A binder at this site on the DUF3795 domain-containing protein from a Candidatus Bathyarchaeota archaeon has to handle a mixed surface. Greasy side chains lie among charged groups and exposed loop backbone, and covering the former risks cutting the latter off from water. Nothing here is measured at the bench: all structures and binding outcomes are computed.

Target sequence: MSEEVSLIAYCGRYCNVCEVYRGDIMEAIMELRNILETNQCVQRFVAREGLANFQKSLGSLLRVFGECRGCKRGGGDPLCEIRKCCLIKHLNLCIECDAVTCEKLSL

Starting binder, an 88-residue minibinder: SSEQRRVLRELLRVINRVIRYVKRGEADKVERLVPRIKRLMERGRGYVGRLVGFTHFTMLTVINGEMSAASALKALRKIRRFVRQELQ

Computed backbone of the complex, before any changes:
Amino acid sequence: MSEEVSLIAYCGRYCNVCEVYRGDIMEAIMELRNILETNQCVQRFVAREGLANFQKSLGSLLRVFGECRGCKRGGGDPLCEIRKCCLIKHLNLCIECDAVTCEKLSL
Amino acid sequence: SSEQRRVLRELLRVINRVIRYVKRGEADKVERLVPRIKRLMERGRGYVGRLVGFTHFTMLTVINGEMSAASALKALRKIRRFVRQELQ
């Protein structure tokens, strides 16, 4: 399978326009974390409103989506239902499925 | 958006041509359409982008002999149905 074909996800999305593959998600989260770590006014608000779980959630997003080599190369959401379904059914694309109705196409 | 609808109309034209070429056993002529589908891949977003991606994958695999004509036609006709639904 060519490199170009491997950049087309099980859901049909092209990696080169995917915010995860491009690193846009990582860059946005890292910039937000930098602001949260350096602005004392924002830090006081976060502490006062009990938003510590928000910062843990940003860390979790970076661990999952910080680097991506493409959904067909182990990247992306490890729990992606479209990929799971395709792997179980031995499909290269979810559009190949013979299911009568499938909500995953509208995801 | 009006841009995504333009992508869909262009995609529909590509799909129709690919279907004709696959039915006639002319996979080499499908290769001529690869530059057009590549440009659509850069423009398509969300669900529209997925429809373009399904088409591009099918084109490349039929060109490479990795997908039979029957399987390609089944996939392309299904993709075409979804494209038409989005254009309604």

Each step edits the parent sequence, the best design up to that point. Residues belong to the binder unless assigned to the target.

## Step 1: R50W + F82L

R50, on helix 3, hydrogen-bonds to the backbone of target C11, K104 and L105. F82, on helix 4, covers target I95 and L105. The edits are predicted to destabilize the complex severely and are dropped. No reliable binding arrangement emerges, so new contacts cannot be read. A rigid indole may fit poorly where arginine reaches, or leucine may leave a gap.

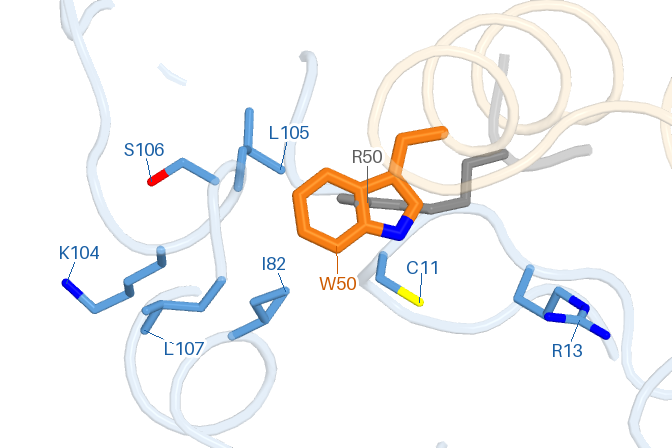
R50W near target C11, K104 and L105, with the old side chain gray, the new one orange and target residues blue. Each close-up shows one of several predicted models, with close polar atoms joined by dashes; the discussion ignores those that don't recur across predictions.

## Step 2: K38M + K78R

K38, on helix 2, forms a salt bridge with target E4. K78, on helix 4, hydrogen-bonds to the backbone of target I95 and C97 and lies against I95. Predicted binding is reduced, and the parent sequence stays. M38 gives up the salt bridge for contact with target Y14, while R78 keeps lysine's contacts and adds a bond to the backbone of target A99. The lost charge pair is the more visible cost, though neither edit is isolated.

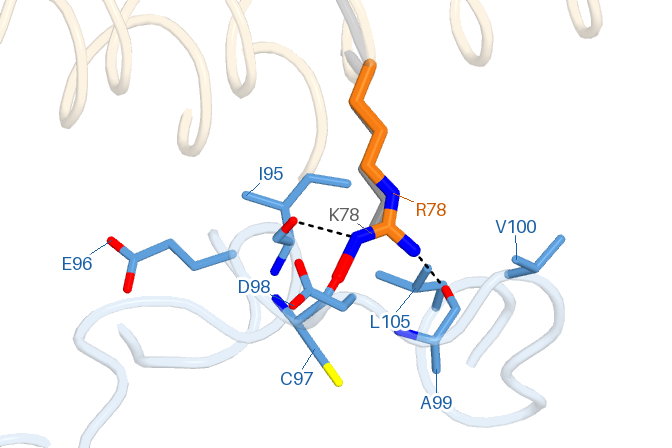
K78R beside target I95, C97 and A99.

## Step 3: R50Q + H56M

R50 bridges the target's backbone at C11, K104 and L105, and H56, also on helix 3, rests against target E4 and I8. Predicted binding is essentially unchanged, and neither edit is kept. Q50 holds only target C11, M56 keeps histidine's partners, and F82 loses target L105. Arginine's full network appears dispensable, unless methionine compensates for its loss.

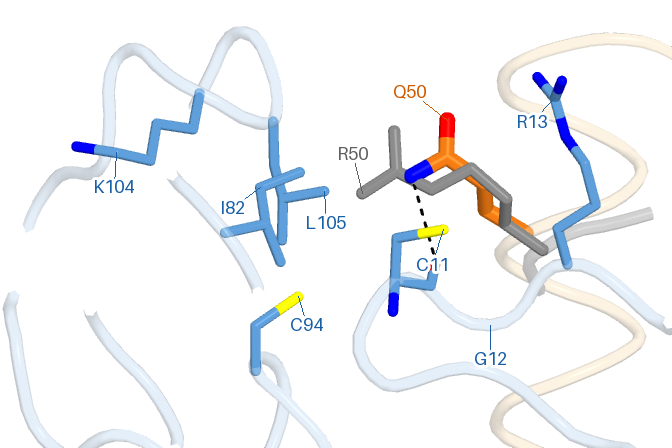
R50Q with target C11, K104 and L105.

## Step 4: K74S + K78E

On helix 4, K74 pairs with target D98, and K78 donates hydrogen bonds to the backbone of target I95 and C97. This pair is expected to reduce affinity sharply and is discarded. The model cannot place the binder with confidence. Charge is a plausible cause: serine cannot form the salt bridge, and glutamate brings a negative group toward backbone carbonyls and an acidic stretch of the target.

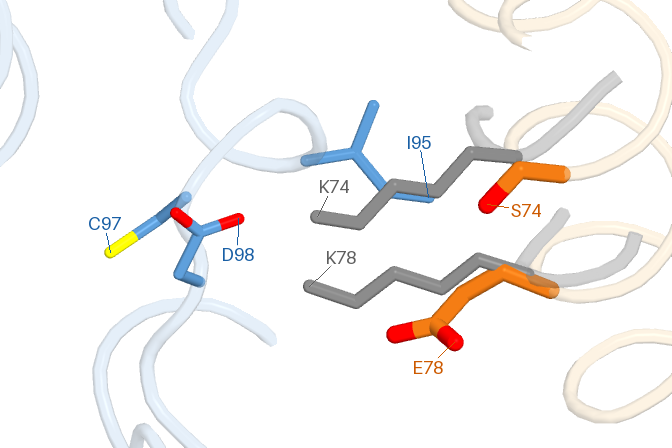
K78E and K74S near target I95, C97 and D98.

## Step 5: E42K + Y47D

E42, on helix 2, only grazes target Y14, N16 and V17, and Y47, on helix 3, brushes target L105. Predicted binding stays about level, so the parent sequence stands. K42 remains marginal near target V17, D47 meets target L107, and R50 loses its hold on target L105. These peripheral positions seem to tolerate a change of charge.

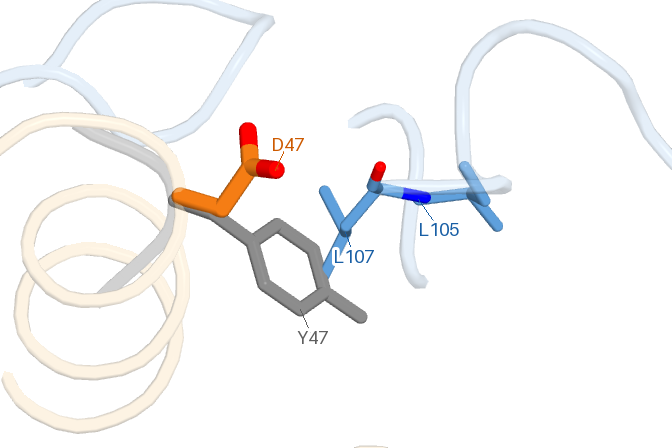
Y47D beside target L105 and L107.

## Step 6: L60I + A75K

L60, on helix 3, lies against target E4 and V5, while A75, on helix 4, makes no lasting contact. The edits are predicted to strengthen binding, and both enter the parent sequence. I60 sits on target V5, K75 reaches target E96, and R45 now meets target V17. A long, positive side chain beside a glutamate could explain the gain, as could a better fit of the branched isoleucine.

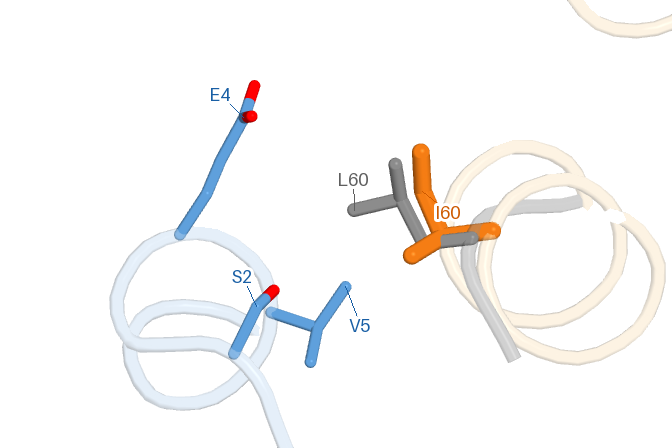
L60I facing target S2, E4 and V5.

## Step 7: H56L + F57Y

In the current parent sequence, H56 touches and hydrogen-bonds to target E4. Its neighbor F57 lies among target M1, V5, I8, N92 and L93. This design is predicted to bind better, and both edits are carried forward. L56 settles against target I8, and Y57 keeps all of phenylalanine's partners except M1. M41 loses target I8, and R45 loses target V17. Leucine may suit the greasy I8 surface better than histidine, while tyrosine preserves the ring and adds a polar tip.

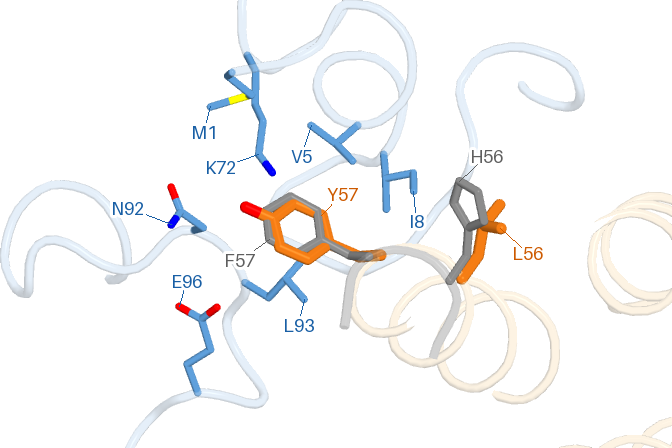
F57Y and H56L around target V5, I8, N92 and L93.

## Step 8: T61I + K78F

T61, on helix 3, is just within reach of target V5, and K78 bonds to the backbone of target I95 and C97. The edits are predicted to weaken binding and are set aside. I61 meets target M1, and F78 covers target I95 and L105, while Y57 loses target I8 and F82 loses target I95. Phenylalanine cannot donate a side-chain hydrogen bond, and the added nonpolar contact apparently does not make up for that.

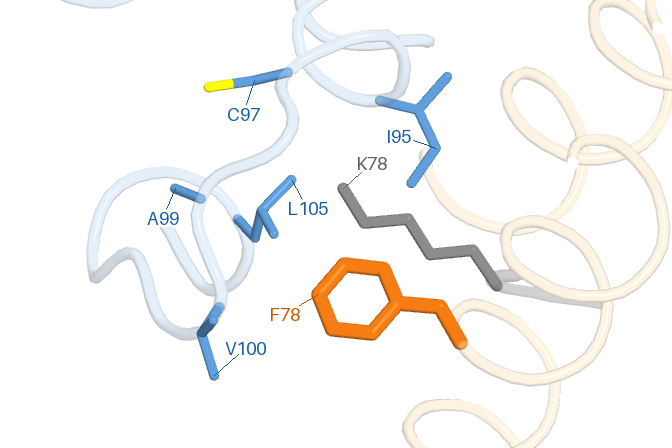
K78F among target I95, C97 and L105.

## Step 9: E42R + K78N

E42 skims target V17, while K78 both lies along target I95 and bonds to the backbone there and at C97. Affinity is expected to fall, so the parent sequence is retained. R42 is as marginal as the glutamate. N78 keeps the bond to target I95 but loses the side-chain contact and the bond to C97. Asparagine is probably too short to cover this loop.

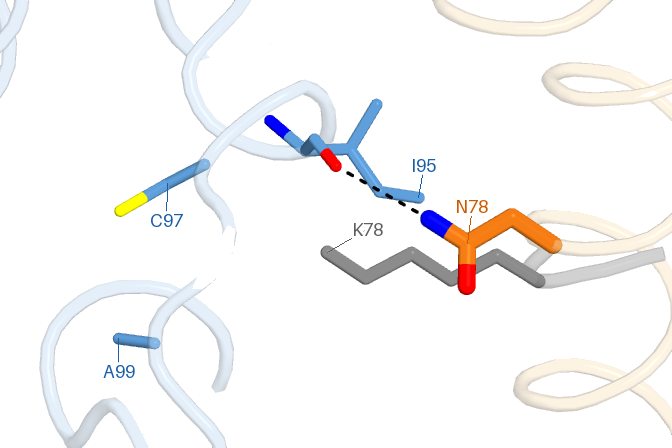
K78N near target I95, C97 and A99.

## Step 10: R50W + K74D

R50 still bonds to the backbone of target C11, K104 and L105, whereas K74 now only brushes target D98. Predicted binding is greatly reduced, and the edits are rejected. W50 lies against target C11, I82 and L105 without any of those hydrogen bonds, and D74 has no stable partner. Both designs containing W50 fare very badly, suggesting that a bulky ring leaves the target's backbone unsatisfied. An aspartate near target D98 may add to the cost.

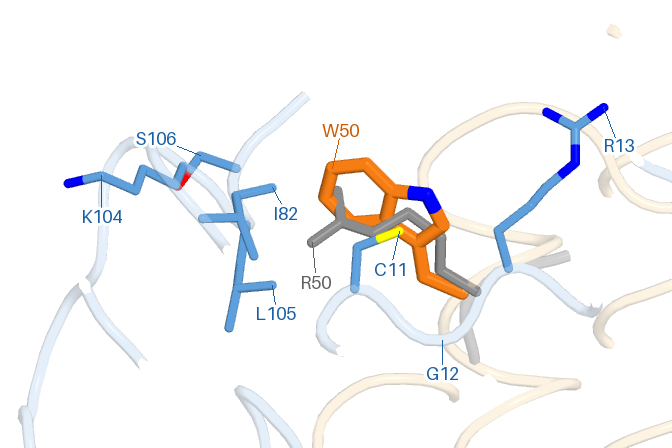
R50W among target C11, I82, K104 and L105.

## Step 11: Y57R + I60L

Y57 nestles among target V5, I8, N92 and L93, and I60 contacts target E4 and V5. The variant is predicted to bind worse and is not kept. R57 reaches the same residues but brings its positive charge close to target K72, while L60 adds contact with target M1. Repulsion and the loss of the ring are likely costs, though the return to leucine may also matter.

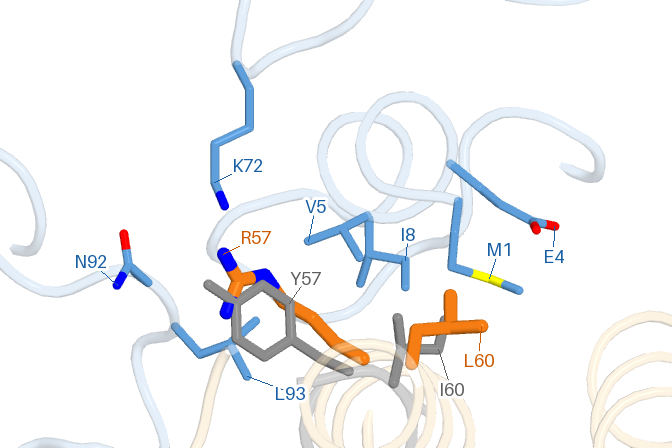
Y57R and I60L with target V5, I8, K72 and L93.

## Step 12: K38E + R50E

K38 pairs with target E4, and R50 donates hydrogen bonds to the target's backbone. Reversing both charges is predicted to destabilize the complex strongly, leaving the parent sequence in place. E38 now faces the like charge of target E4. E50 touches target C11 and G12 but makes no backbone bonds. Unlike the glutamine of step 3, a charged glutamate has no hydrogen to offer a carbonyl, so both edits plausibly hurt.

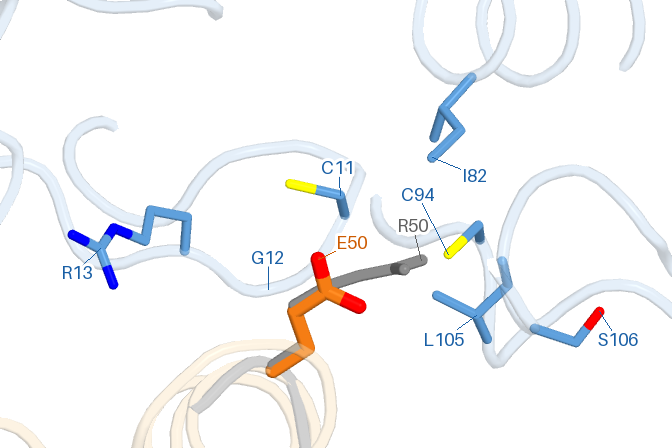
R50E near target C11, G12 and L105.

## Step 13: F54A + L56F

F54, on helix 3, fits among target C11, G12, L93, C94 and I95, and L56 touches target I8. These edits are expected to reduce affinity and go no further. A54 retains only target I95, while F56 spreads over target E4, V5 and I8. The new ring apparently cannot make up for the space vacated in the middle of the interface.

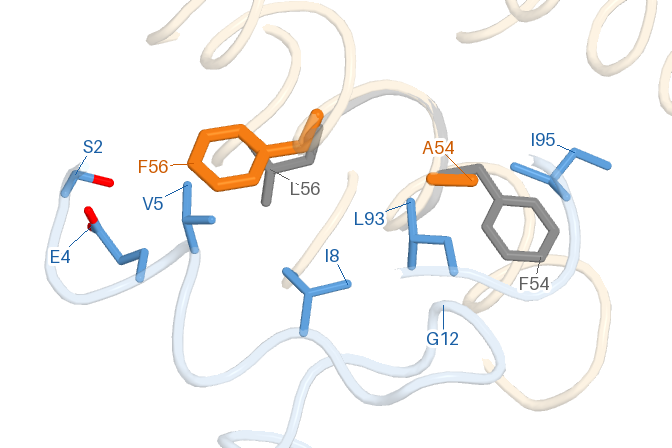
F54A and L56F with target V5, I8, G12, L93 and I95.

## Step 14: M41A + E42W

On helix 2, M41 leans on target Y14, and E42 makes only glancing contact with target V17. The pair is predicted to stabilize the complex and joins the parent sequence. A41 still touches target Y14, and W42 lies against target V17 and R22. K38 also gains target Y14, and I79 gains target I95. The broad indole probably covers surface that glutamate, lysine and arginine hardly reach, and alanine may make room around the target's tyrosine.

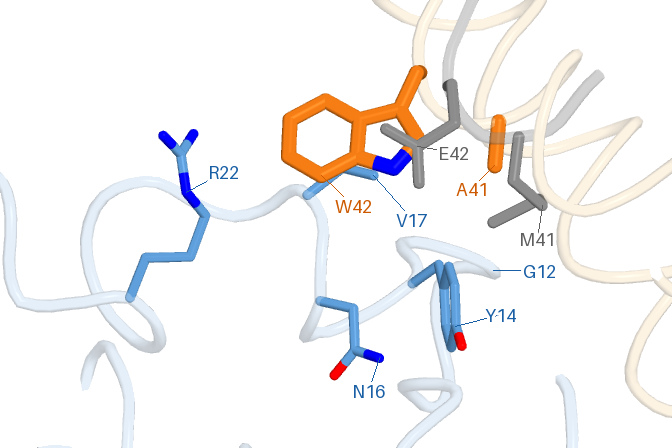
M41A and E42W beside target Y14, V17 and R22.

## Step 15: K23E + E86R

Neither K23, on helix 1, nor E86, on helix 4, has a persistent partner on the target. Predicted binding is effectively unchanged, and the edits are not adopted. Both new residues stay clear of the interface, which probably explains the indifference. A salt bridge appears between K75 and target E96 without an evident benefit.

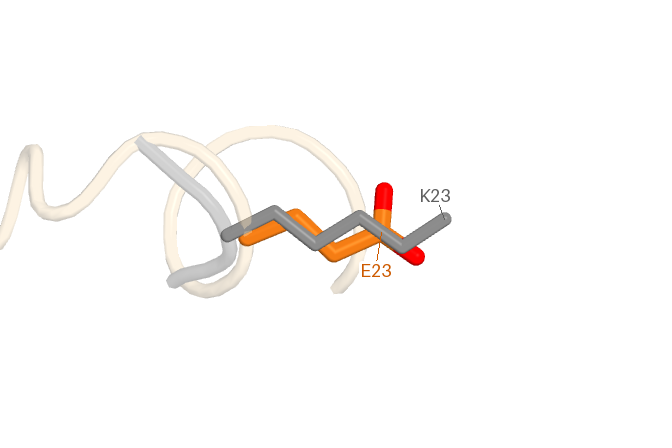
K23E, with no target residue close enough to be drawn.

## Step 16: D28E + A70E

D28, on helix 2, and A70, on helix 4, both lack lasting contact with the target. Expected affinity holds about steady, as does the parent sequence. Neither glutamate finds a partner, so extra negative charge seems tolerable away from the contact surface.

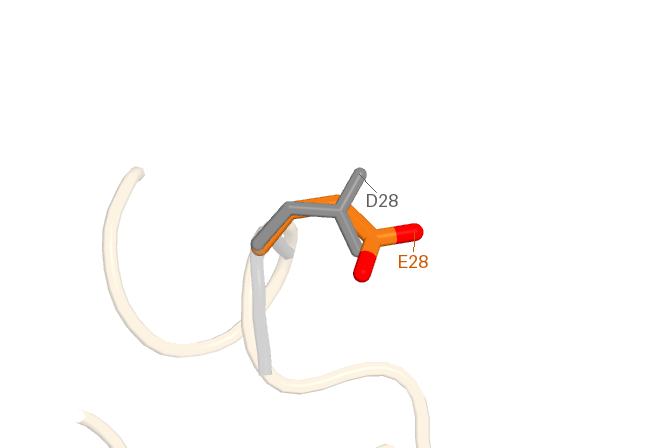
D28E, with no target residue near enough to show.

## Step 17: Y47F + K78H

Y47 rests on target L105, and K78 touches target I95 while bonding to the backbone of I95 and C97. The design is predicted to bind about as well as the parent sequence, and the edits are not retained. F47 keeps target L105. H78 loses the bond to target C97 but, unlike asparagine, both bonds to and lies against I95, which may be enough. K75 again pairs with target E96, while I79 loses target I95.

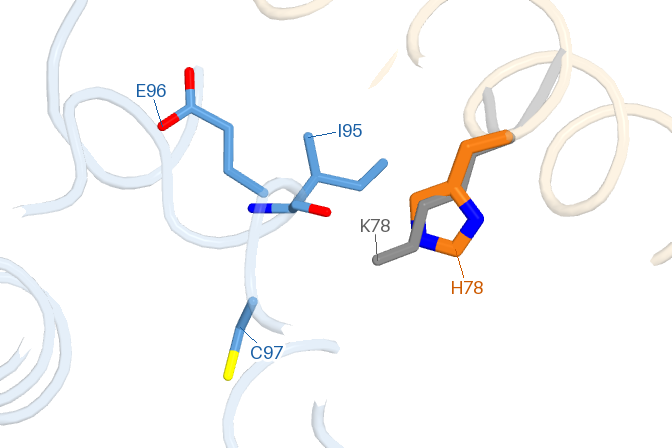
K78H beside target I95, E96 and C97.

## The final design

The best design overall comes from step 14 and carries M41A + E42W + H56L + F57Y + L60I + A75K. It is predicted to bind far better than the start, with a confidently modelled interface.

Final sequence: SSEQRRVLRELLRVINRVIRYVKRGEADKVERLVPRIKRLAWRGRGYVGRLVGFTLYTMITVINGEMSAASALKKLRKIRRFVRQELQ

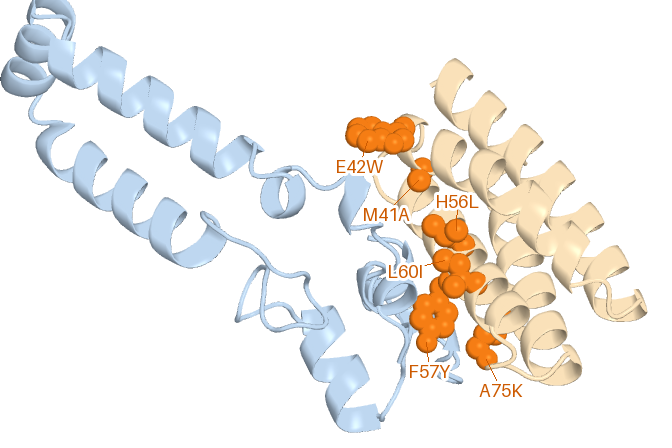
The final complex, with the target pale blue, the binder pale orange and side chains that differ from the start as orange spheres.

## What this target wants

Because the edits come in pairs, preferences at single positions are inferences. The predictions favor a largely nonpolar face on helix 3: a large ring at 54 against target C11, G12 and L93 to I95, leucine at 56 on target I8, tyrosine at 57 among target V5, I8, N92 and L93, and isoleucine at 60 on target V5. I79 and F82 extend this cover over target I95. On helix 2, a small residue at 41 with tryptophan at 42 suits target Y14, V17 and R22.

Around this core, the predictions favor hydrogen-bond donors facing the target's backbone. Arginine serves at 50 and lysine at 78, with glutamine and histidine, respectively, appearing tolerable. Lysines at 38 and 75 complement target E4 and E96.

The predictions disfavor acids at 38, 50, 74 and 78, tryptophan at 50, phenylalanine or asparagine at 78, alanine at 54, and a positive charge at 57 near target K72. Charge changes away from the interface make little predicted difference.